Editing a small helical binder against Neorickettsia bacterioferritin

The target is bacterioferritin from Neorickettsia, a member of a family of iron-storage proteins; the sequence used here may be one domain of it. The binder is a minibinder of 63 residues. Every structure and every effect on binding described below is a computer's prediction, not a laboratory measurement.

Target sequence: MTTFSSVERLNEALERELLAINQYFIHSKVLKDMGLLNLSEALRSRSIGEMHHADALLERIFSCKGNPKVCYKEMGTCPRSVEKIFEKDRDLELEAISSYRKSIAQFEQNEDFVSSALMRSLLQDEEKHLEWLEQQLSLIQSLGIQQYLVKHG

Starting design: SKKKFSLDEVMDFYLEYLEDVVDNGDVDGARKKIRKFLKYVLNSKDVDPDTLKFARFLLVIIR

In silico complex, binder last:
């Protein structure tokens, strides 16, 4: 039987946000190196958005009288394929969405409505990011990578 | 002094810090190095708000 901890759930989210910051920033640099400046800027902007998520989580952790937990994890190899970059980003967003939905249910069951509200805001942003990624992958499949990059690269 | 720090520079230092911690195991040395840099960023003029916010965030979590 496990006692519920708001701080523990918030730190799990913070860890995911830190990974997202790193992954999207590195992917933006790879895309820039490939000459894909529009896609690079899109991912750089998403990395900045994740930085705002992480900051909000940190503020909430302190409000709950907790401390942040920093878990240092190695990123995997960054692919030099646009489609594989988007697939890796999509998978990260799917994992975050699943985790955040579970955390929201736990916060509400335990009457931590302030943390629930924060996580619902983050969840909405992550679902928007997933939608964008799925649109890009769908366009790549329907147009082919060369035509996609001419229009969106 | 007159150097204008960018978000990219802060992020590059942070990624280097993470690499040092994972690969080399010198947590105290790597931590002191990045914290010194972050404090210098926070005391510099004309740094954009996103860079300042992220630098403050990193300084709090890298203790």
């Amino acid at each position: 039987m496990t006692t519920f901890s708001s701080v523990e759930r918030l730190n799990e989210a913070l860890e995911r946000e830190l990974l997202a910051i790193n992954q999207y920033f590195i992917h933006s640099k790879v895309l820039k190196d490939m000459g894909l400046l529009n896609l690079s800027e899109a991912l750089r902007s998403r990395s900045i958005g994740e930085m705002h998520h992480a900051d909000a989580l940190l503020e909430r952790i302190f409000s709950c009288k907790g401390n942040p937990k920093v878990c240092y994890k190695e990123m995997g190899t960054c692919p030099r394929s646009v489609e594989k970059i988007f697939e890796k980003d999509r998978d990260l967003e799917l994992e975050a969405i699943s985790s955040y939905r579970k955390s929201i249910a736990q916060f509400e069951q335990n009457e931590d409505f302030v943390s629930s509200a924060l996580m619902r805001s983050l969840l909405q942003d992550e679902e928007k990011h997933l939608e964008w990624l799925e649109q890009q992958l769908s366009l790549i499949q329907s147009l082919g990578i060369q035509q996609y990059l001419v229009k969106h690269g | 002094s007159k150097k204008k720090f960018s978000l990219d520079e802060v992020m590059d230092f942070y990624l280097e810090y993470l690499e040092d911690v994972v690969d080399n195991g010198d947590v105290d040395g790597a931590r002191k190095k990045i914290r010194k840099f972050l404090k210098y960023v926070l005391n510099s003029k004309d740094v954009d708000p996103d860079t300042l916010k992220f630098a403050r965030f990193l300084l709090v979590i890298i203790r």

How does the starting design sit? In the model, its first and third helices lie against the target. From helix 1, Leu7, Met11 and Leu15 reach nonpolar residues including the target's Ile21, Phe25, Ile26, Ile48 and Met51, while Tyr17, Leu18 and Val21 meet the target's Tyr72. Two acidic residues pair with basic ones: Asp8 with the target's Arg44, and Asp12 with its Lys29. From helix 3, Phe54, Phe57, Val60 and Ile61 cover another greasy stretch, which includes the target's Leu14, Leu18, Leu58 and Phe62. Lys53, on the same helix, forms a salt bridge with the target's Asp55 and a hydrogen bond with its His52. Each round below edits the incumbent, meaning the best design so far, and this design is the first to hold that place.

1. Does the binder bind the target better with Leu18 to Ala and Ile61 to Asn? No, it is predicted to be much worse, and the incumbent stays. Leu18, on helix 1, rests against the target's Tyr72. Ile61, near the end of helix 3, touches the target's Leu18, Leu58, Pro68 and Val70. With both edits in place, the model no longer settles on a trustworthy arrangement at either position. Ala is smaller than Leu, and Asn puts a polar group where a greasy one sat, so lost nonpolar contact is a plausible cause. The round cannot say which edit matters more.

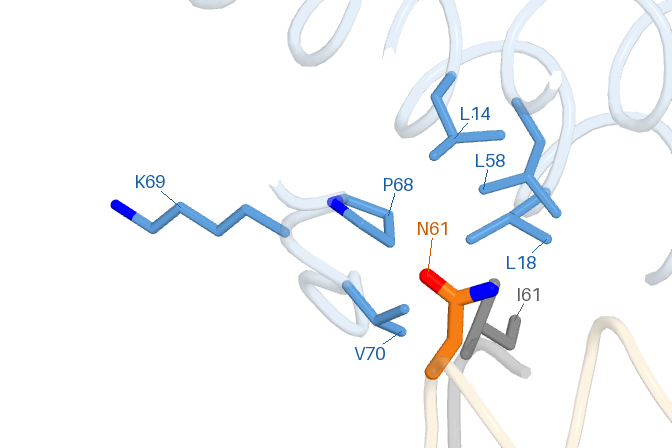
Ile61 to Asn, with the old side chain in gray, the new one in orange, and the target's residues, among them Leu18, Leu58, Pro68 and Val70, in blue. In every panel, a dashed line is a polar contact in that particular model; the text counts only contacts that most of the models share.

2. Would you be able to tell me whether Tyr17 to Val damages the interface between this binder and the target? Yes, binding likely suffers, and by a wide margin; the edit is dropped. Tyr17 is on helix 1, where it both touches and hydrogen-bonds with the target's Tyr72. Val17 makes no lasting contact with the target at all. Elsewhere, the binder's Val21 lets go of Tyr72 and its Ile61 lets go of Pro68. Val has neither an aromatic ring nor a hydroxyl, which probably explains why it cannot stand in for Tyr here.

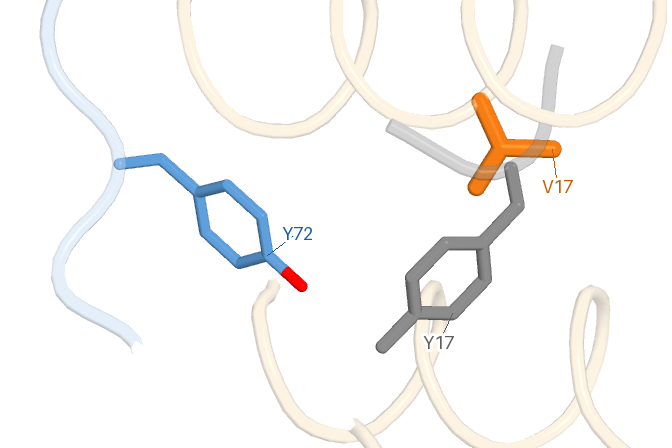
Tyr17 to Val beside the target's Tyr72.

3. Does pairing Asp8 to Glu with Phe54 to Gln sacrifice binding strength? Yes, a great deal of strength is predicted to be sacrificed, so the incumbent is unchanged. Asp8, on helix 1, touches the target's Phe25 and forms a salt bridge with its Arg44. Phe54, on helix 3, lies against the target's Ile21 and Met51. After the edits, neither new side chain has a position the model can vouch for. Glu keeps the negative charge of Asp, whereas Gln replaces an aromatic ring with a polar group, so the second edit looks like the likelier culprit. That is only an inference, since the two came together.

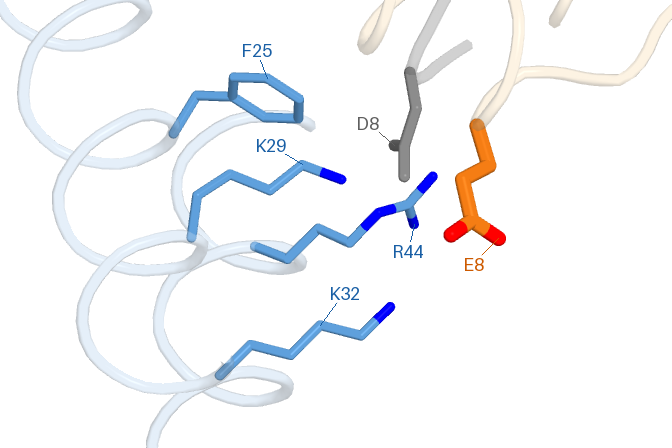
Asp8 to Glu, with the target's Phe25, Lys29, Lys32 and Arg44.

4. Does Leu15 to Arg make this binder stickier to the target? No, it is predicted to be about equally sticky, and the incumbent keeps its place. Leu15 sits midway along helix 1, touching the target's Asn22 and Ile26. Arg15 holds on to Ile26 but gives up Asn22. The changes elsewhere are mixed: the binder's Leu7 gains the target's Phe25, while Val21 loses Tyr72 and Ile61 loses Val70. Perhaps the carbon-rich part of Arg's long side chain makes up for the missing Leu.

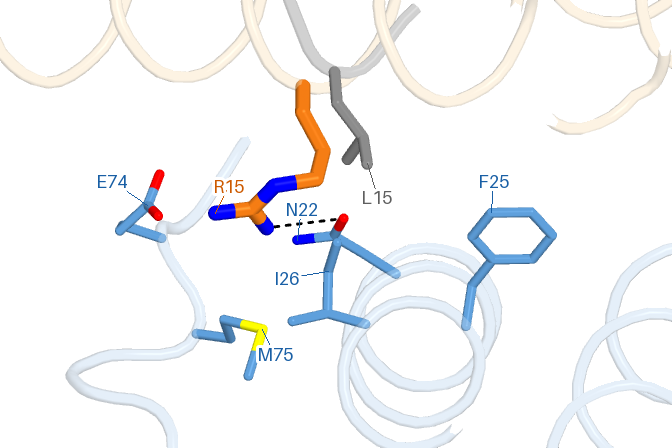
Leu15 to Arg, near the target's Asn22, Phe25, Ile26, Glu74 and Met75.

5. I'm worried Leu15 to Trp might wreck binding. Should I be? Yes, binding is predicted to worsen, though not as drastically as in the first three rounds, and the edit is not kept. Trp15 still touches the target's Ile26 and adds Met75, but it gives up Asn22, and the binder's Val21 loses Tyr72. Trp is the bulkiest side chain of all, so it may simply be too large for this spot.

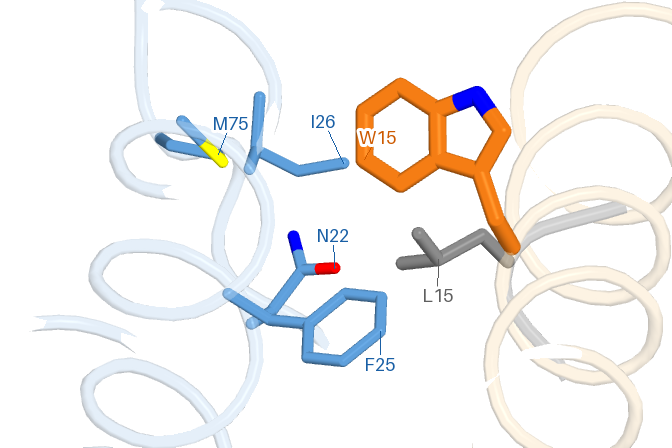
Leu15 to Trp, with the target's Asn22, Phe25, Ile26 and Met75.

6. Does the binder bind the target better with Lys53 to Leu? Yes, better, by the model's estimate, and the edited design becomes the incumbent. Lys53, on helix 3, has a salt bridge with the target's Asp55 and a hydrogen bond with its His52. Leu53 gives up both, yet it touches Met51, His52 and Asp55. The binder's Leu7 also gains Phe25 and its Asp50 gains Ile48, although Asp8 loses its contact with Phe25. A likely reading is that a nonpolar side chain beside Met51 is worth more here than the charge pairing.

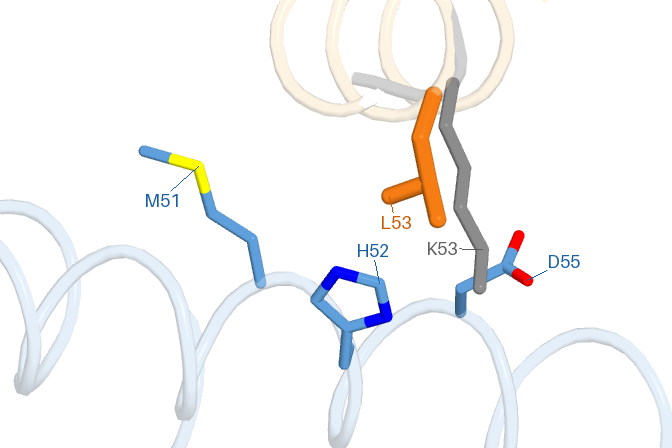
Lys53 to Leu, against the target's Met51, His52 and Asp55.

7. Would you be able to tell me whether Leu53 to Met together with Phe57 to Leu damages the interface between this binder and the target? No, binding likely holds at about the same level, and the incumbent remains. Met53 touches the same three target residues as Leu53 did. At position 57, also on helix 3, Phe reaches the target's Leu14, Leu18, Ala54, Asp55 and Leu58, while the smaller Leu keeps only Ala54 and Leu58. All four side chains are nonpolar, which may be why the pair is tolerated despite the thinner contact.

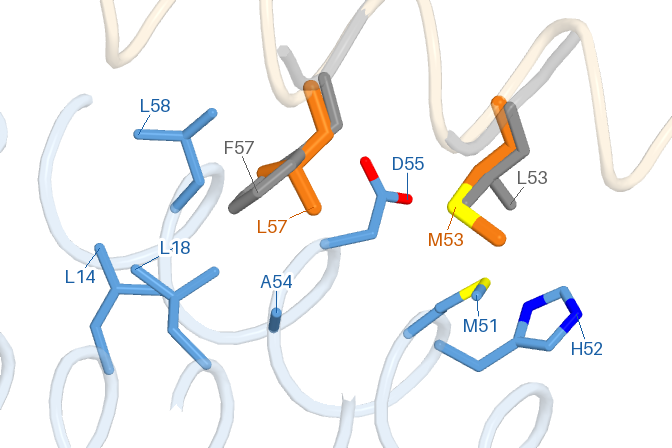
Phe57 to Leu and Leu53 to Met, with target residues including Leu14, Leu18, Met51 and Leu58.

8. Does combining Leu15 to Phe with Val22 to Ala sacrifice binding strength? No, strength is predicted to improve, and this design takes over as the incumbent. Phe15 keeps the target's Asn22 and Ile26 and adds Phe25. Residue 22, further along helix 1, has no lasting contact with the target either before or after. The one loss is the binder's Met11 letting go of Ile21. An aromatic ring among nonpolar neighbors, smaller than Trp, is a sensible explanation, but the edits were made together, so Val22 to Ala may have contributed too.

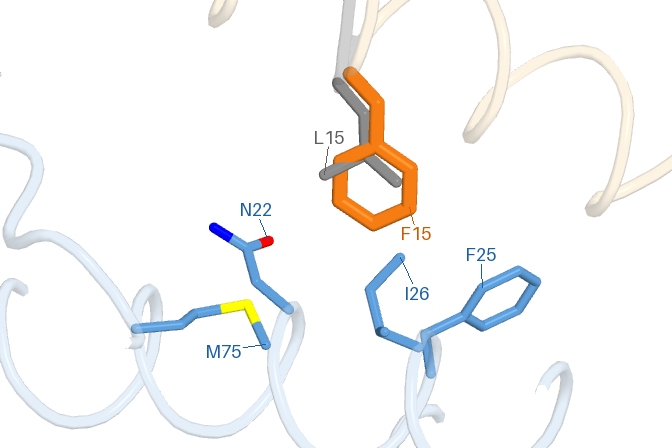
Leu15 to Phe, with the target's Asn22, Phe25, Ile26 and Met75.

9. Does Tyr14 to Phe make this binder stickier to the target? No, the prediction is about equally sticky, and the edit is not carried forward. Tyr14, on helix 1, only grazes the target's Leu18, Asn22 and Tyr72. Phe14 makes firmer contact with Leu18 and Tyr72. The two side chains differ by a single hydroxyl, so a small effect is no surprise.

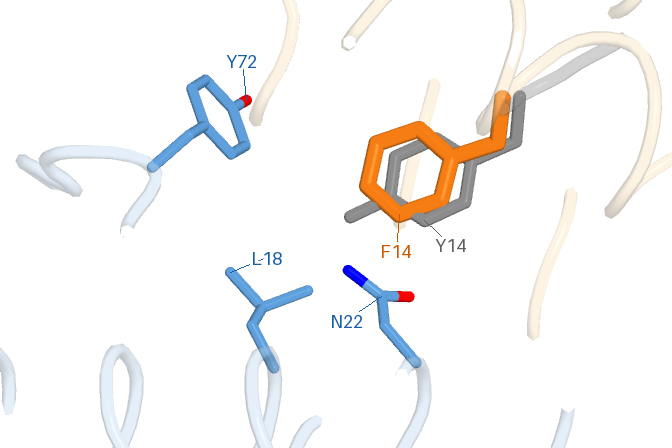
Tyr14 to Phe, near the target's Leu18, Asn22 and Tyr72.

10. I'm worried Phe54 to Lys might wreck binding. Should I be? Yes, binding is predicted to worsen severely, and the incumbent stands. Phe54 lies against the target's Ile21 and Met51. With Lys there, the model offers no dependable placement for the side chain. This time the edit is alone, so the predicted damage belongs to it. A positive charge has little to gain from two nonpolar neighbors, which probably accounts for the loss.

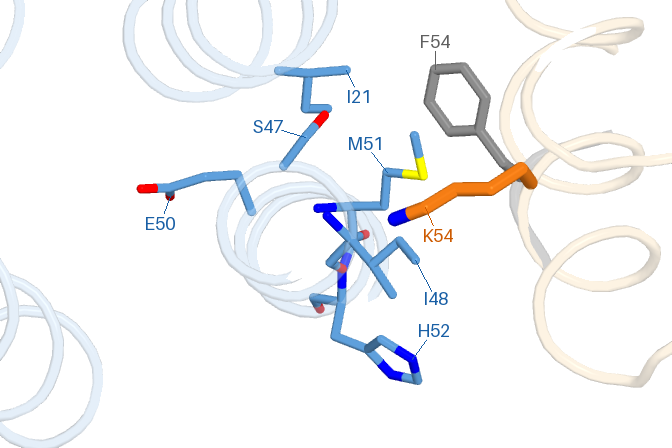
Phe54 to Lys, laid onto the earlier design's pose, with target residues including Ile21, Ile48 and Met51.

11. Does the binder bind the target better with Met11 to Gln and Ile61 to Val? No, much worse, according to the prediction, so neither edit is kept. Met11, on helix 1, touches the target's Phe25 and Met51, and Gln11 still touches both. Ile61 meets Leu18 and Pro68; Val61 keeps Pro68 and swaps Leu18 for Val70. The binder's Leu7 loses Phe25. These modest shifts don't explain so large a drop. Gln's polarity among greasy neighbors may be part of it, but the pair leaves that open.

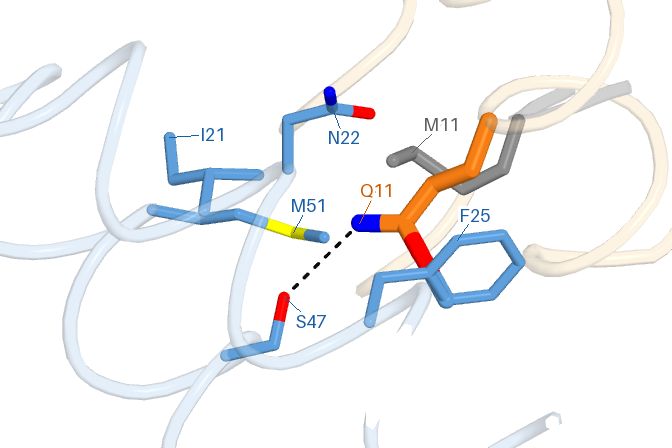
Met11 to Gln, with target residues including Ile21, Phe25 and Met51.

12. Would you be able to tell me whether Val60 to Thr damages the interface between this binder and the target? No, binding likely holds, about level with the incumbent, which stays. Val60 is near the end of helix 3, against the target's Leu58 and Phe62, and Thr60 touches the same two. Thr is close to Val in size, which probably lets it fill the same space despite its hydroxyl.

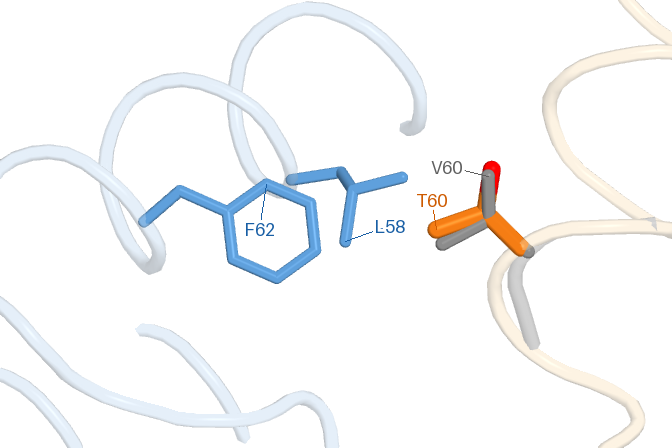
Val60 to Thr, against the target's Leu58 and Phe62.

13. Does joining Met11 to Gln with Leu18 to Ser sacrifice binding strength? Yes, much of the strength is predicted to be sacrificed, and the incumbent is untouched. Met11 had touched the target's Phe25 and Met51, and Leu18 its Tyr72. Now neither replacement can be placed with any certainty. Both edits put a polar side chain where a nonpolar one had been, a likely reason for the fall, though their shares can't be separated.

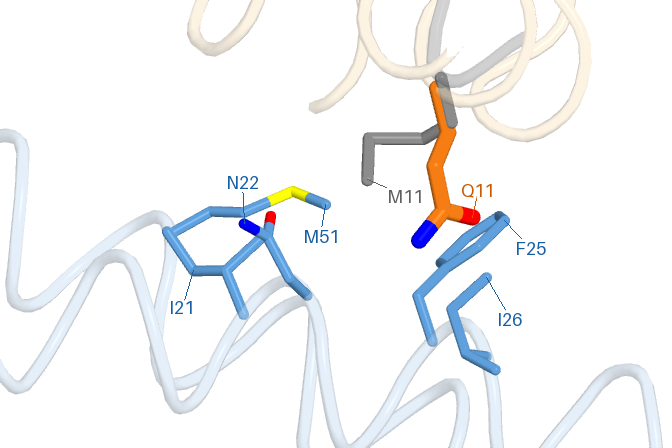
Met11 to Gln, laid onto the earlier design's pose, near target residues including Phe25, Ile26 and Met51.

14. Does Phe57 to Ile, made along with Ile61 to Val, make this binder stickier to the target? No, about equally sticky, the model suggests, and the incumbent holds. Ile57 keeps the target's Leu58 and picks up Met51 and Asp55, but loses Leu14, Leu18 and Ala54. Val61 trades Leu18 and Pro68 for Leu58. Further off, the binder's Met11 loses Met51, Phe15 loses Phe25, and Asp50 loses its hydrogen bond with His52. With so many losses, the contacts alone don't show why binding holds, though both positions do stay nonpolar.

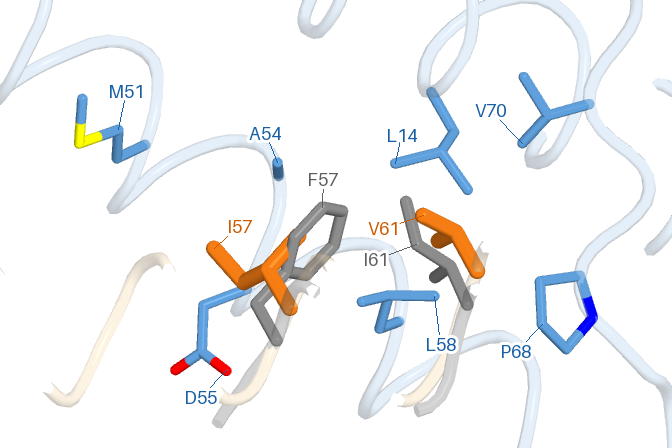
Phe57 to Ile and Ile61 to Val, with target residues including Met51, Asp55, Leu58 and Pro68.

15. I'm worried Asp23 to Lys plus Val60 to Thr might wreck binding. Should I be? No, the pair seems to leave predicted binding alone, and the incumbent is kept. Residue 23, toward the end of helix 1, has no lasting contact with the target as either Asp or Lys, so reversing its charge would be expected to matter little. Thr60 again touches Leu58 and Phe62, just as Val60 does.

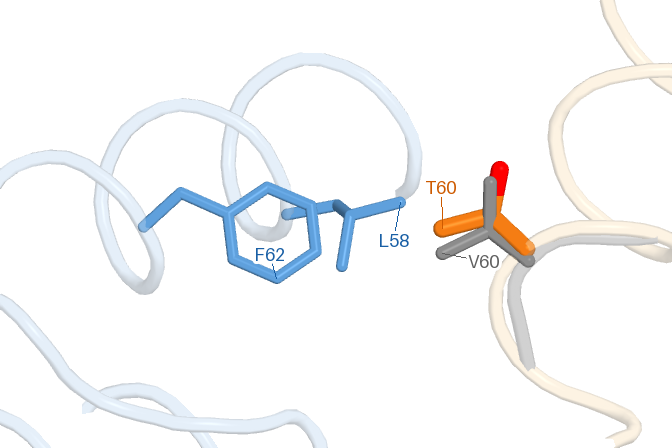
Val60 to Thr, made here alongside Asp23 to Lys, with the target's Leu58 and Phe62.

16. Does the binder bind the target better with Met11 to Lys and Phe15 to Leu? No, it is predicted to be far worse, and the incumbent survives. Met11 touches the target's Phe25 and Met51, and Phe15 its Asn22, Phe25 and Ile26. After the edits, the model can't place either side chain reliably. Leu at position 15 served in the starting design, so the charge brought in at position 11 is the likelier problem, though the pair doesn't prove it.

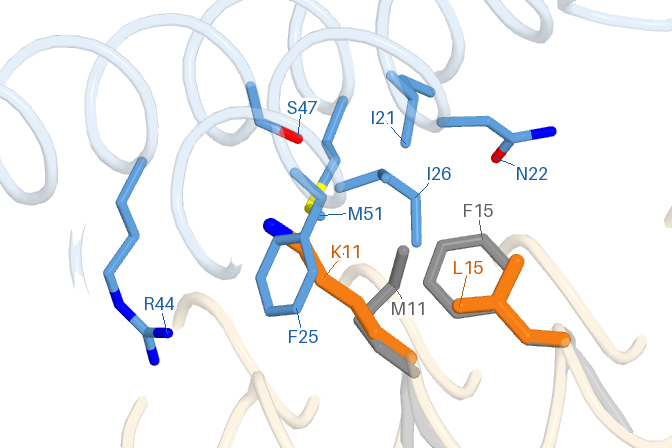
Met11 to Lys and Phe15 to Leu, laid onto the earlier design's pose, with target residues including Phe25, Ile26, Arg44 and Met51.

So which design finishes on top? It is the one from round 8, which carries Lys53 to Leu, Leu15 to Phe and Val22 to Ala, and it is predicted to bind far better than the starting design.

Final design: SKKKFSLDEVMDFYFEYLEDVADNGDVDGARKKIRKFLKYVLNSKDVDPDTLLFARFLLVIIR

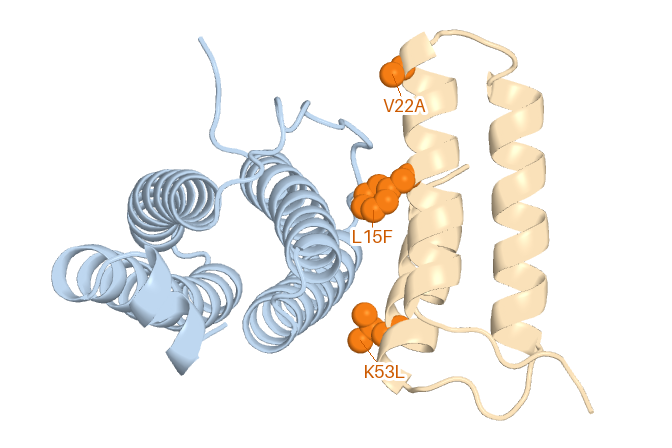
The whole final complex, with the target in pale blue, the binder in pale orange, and the side chains that differ from the start shown as orange spheres.

What does this target want from a binder? Above all, the predictions favor nonpolar side chains facing its greasy helical surface. Position 54 is the clearest case: Phe suits the target's Ile21 and Met51, Lys alone is ruinous, and Gln fell in a pair. Position 53 favors Leu over Lys, and Met appears to serve as well. Position 15 favors a mid-sized aromatic, Phe, with some doubt because Val22 changed alongside it; Trp looks too big, while Arg merely matches Leu.

Met11 is best left alone, since every pair that replaced it with Gln or Lys did much worse, though no round tested it by itself. Leu18 deserves similar caution: Ala and Ser both appeared only in failing pairs. Tyr17 mattered greatly in the starting design, but its contact with the target's Tyr72 is not among those modelled in the final one, so its present role is less certain.

Some positions are forgiving. Position 60 accepts Val or Thr, and position 57 seems to accept Phe, Leu or Ile. Position 61 tolerates Val in one pair but not in another, and Asn there came with a collapse. Tyr14 can become Phe at no predicted cost, and position 23 seems indifferent to charge.

Charge still has a place at the edge: the final model keeps Asp8 paired with the target's Arg44 and Asp12 with its Lys29. What the predictions warn against is putting polar or charged groups into the greasy center, especially at position 54 and probably at position 11.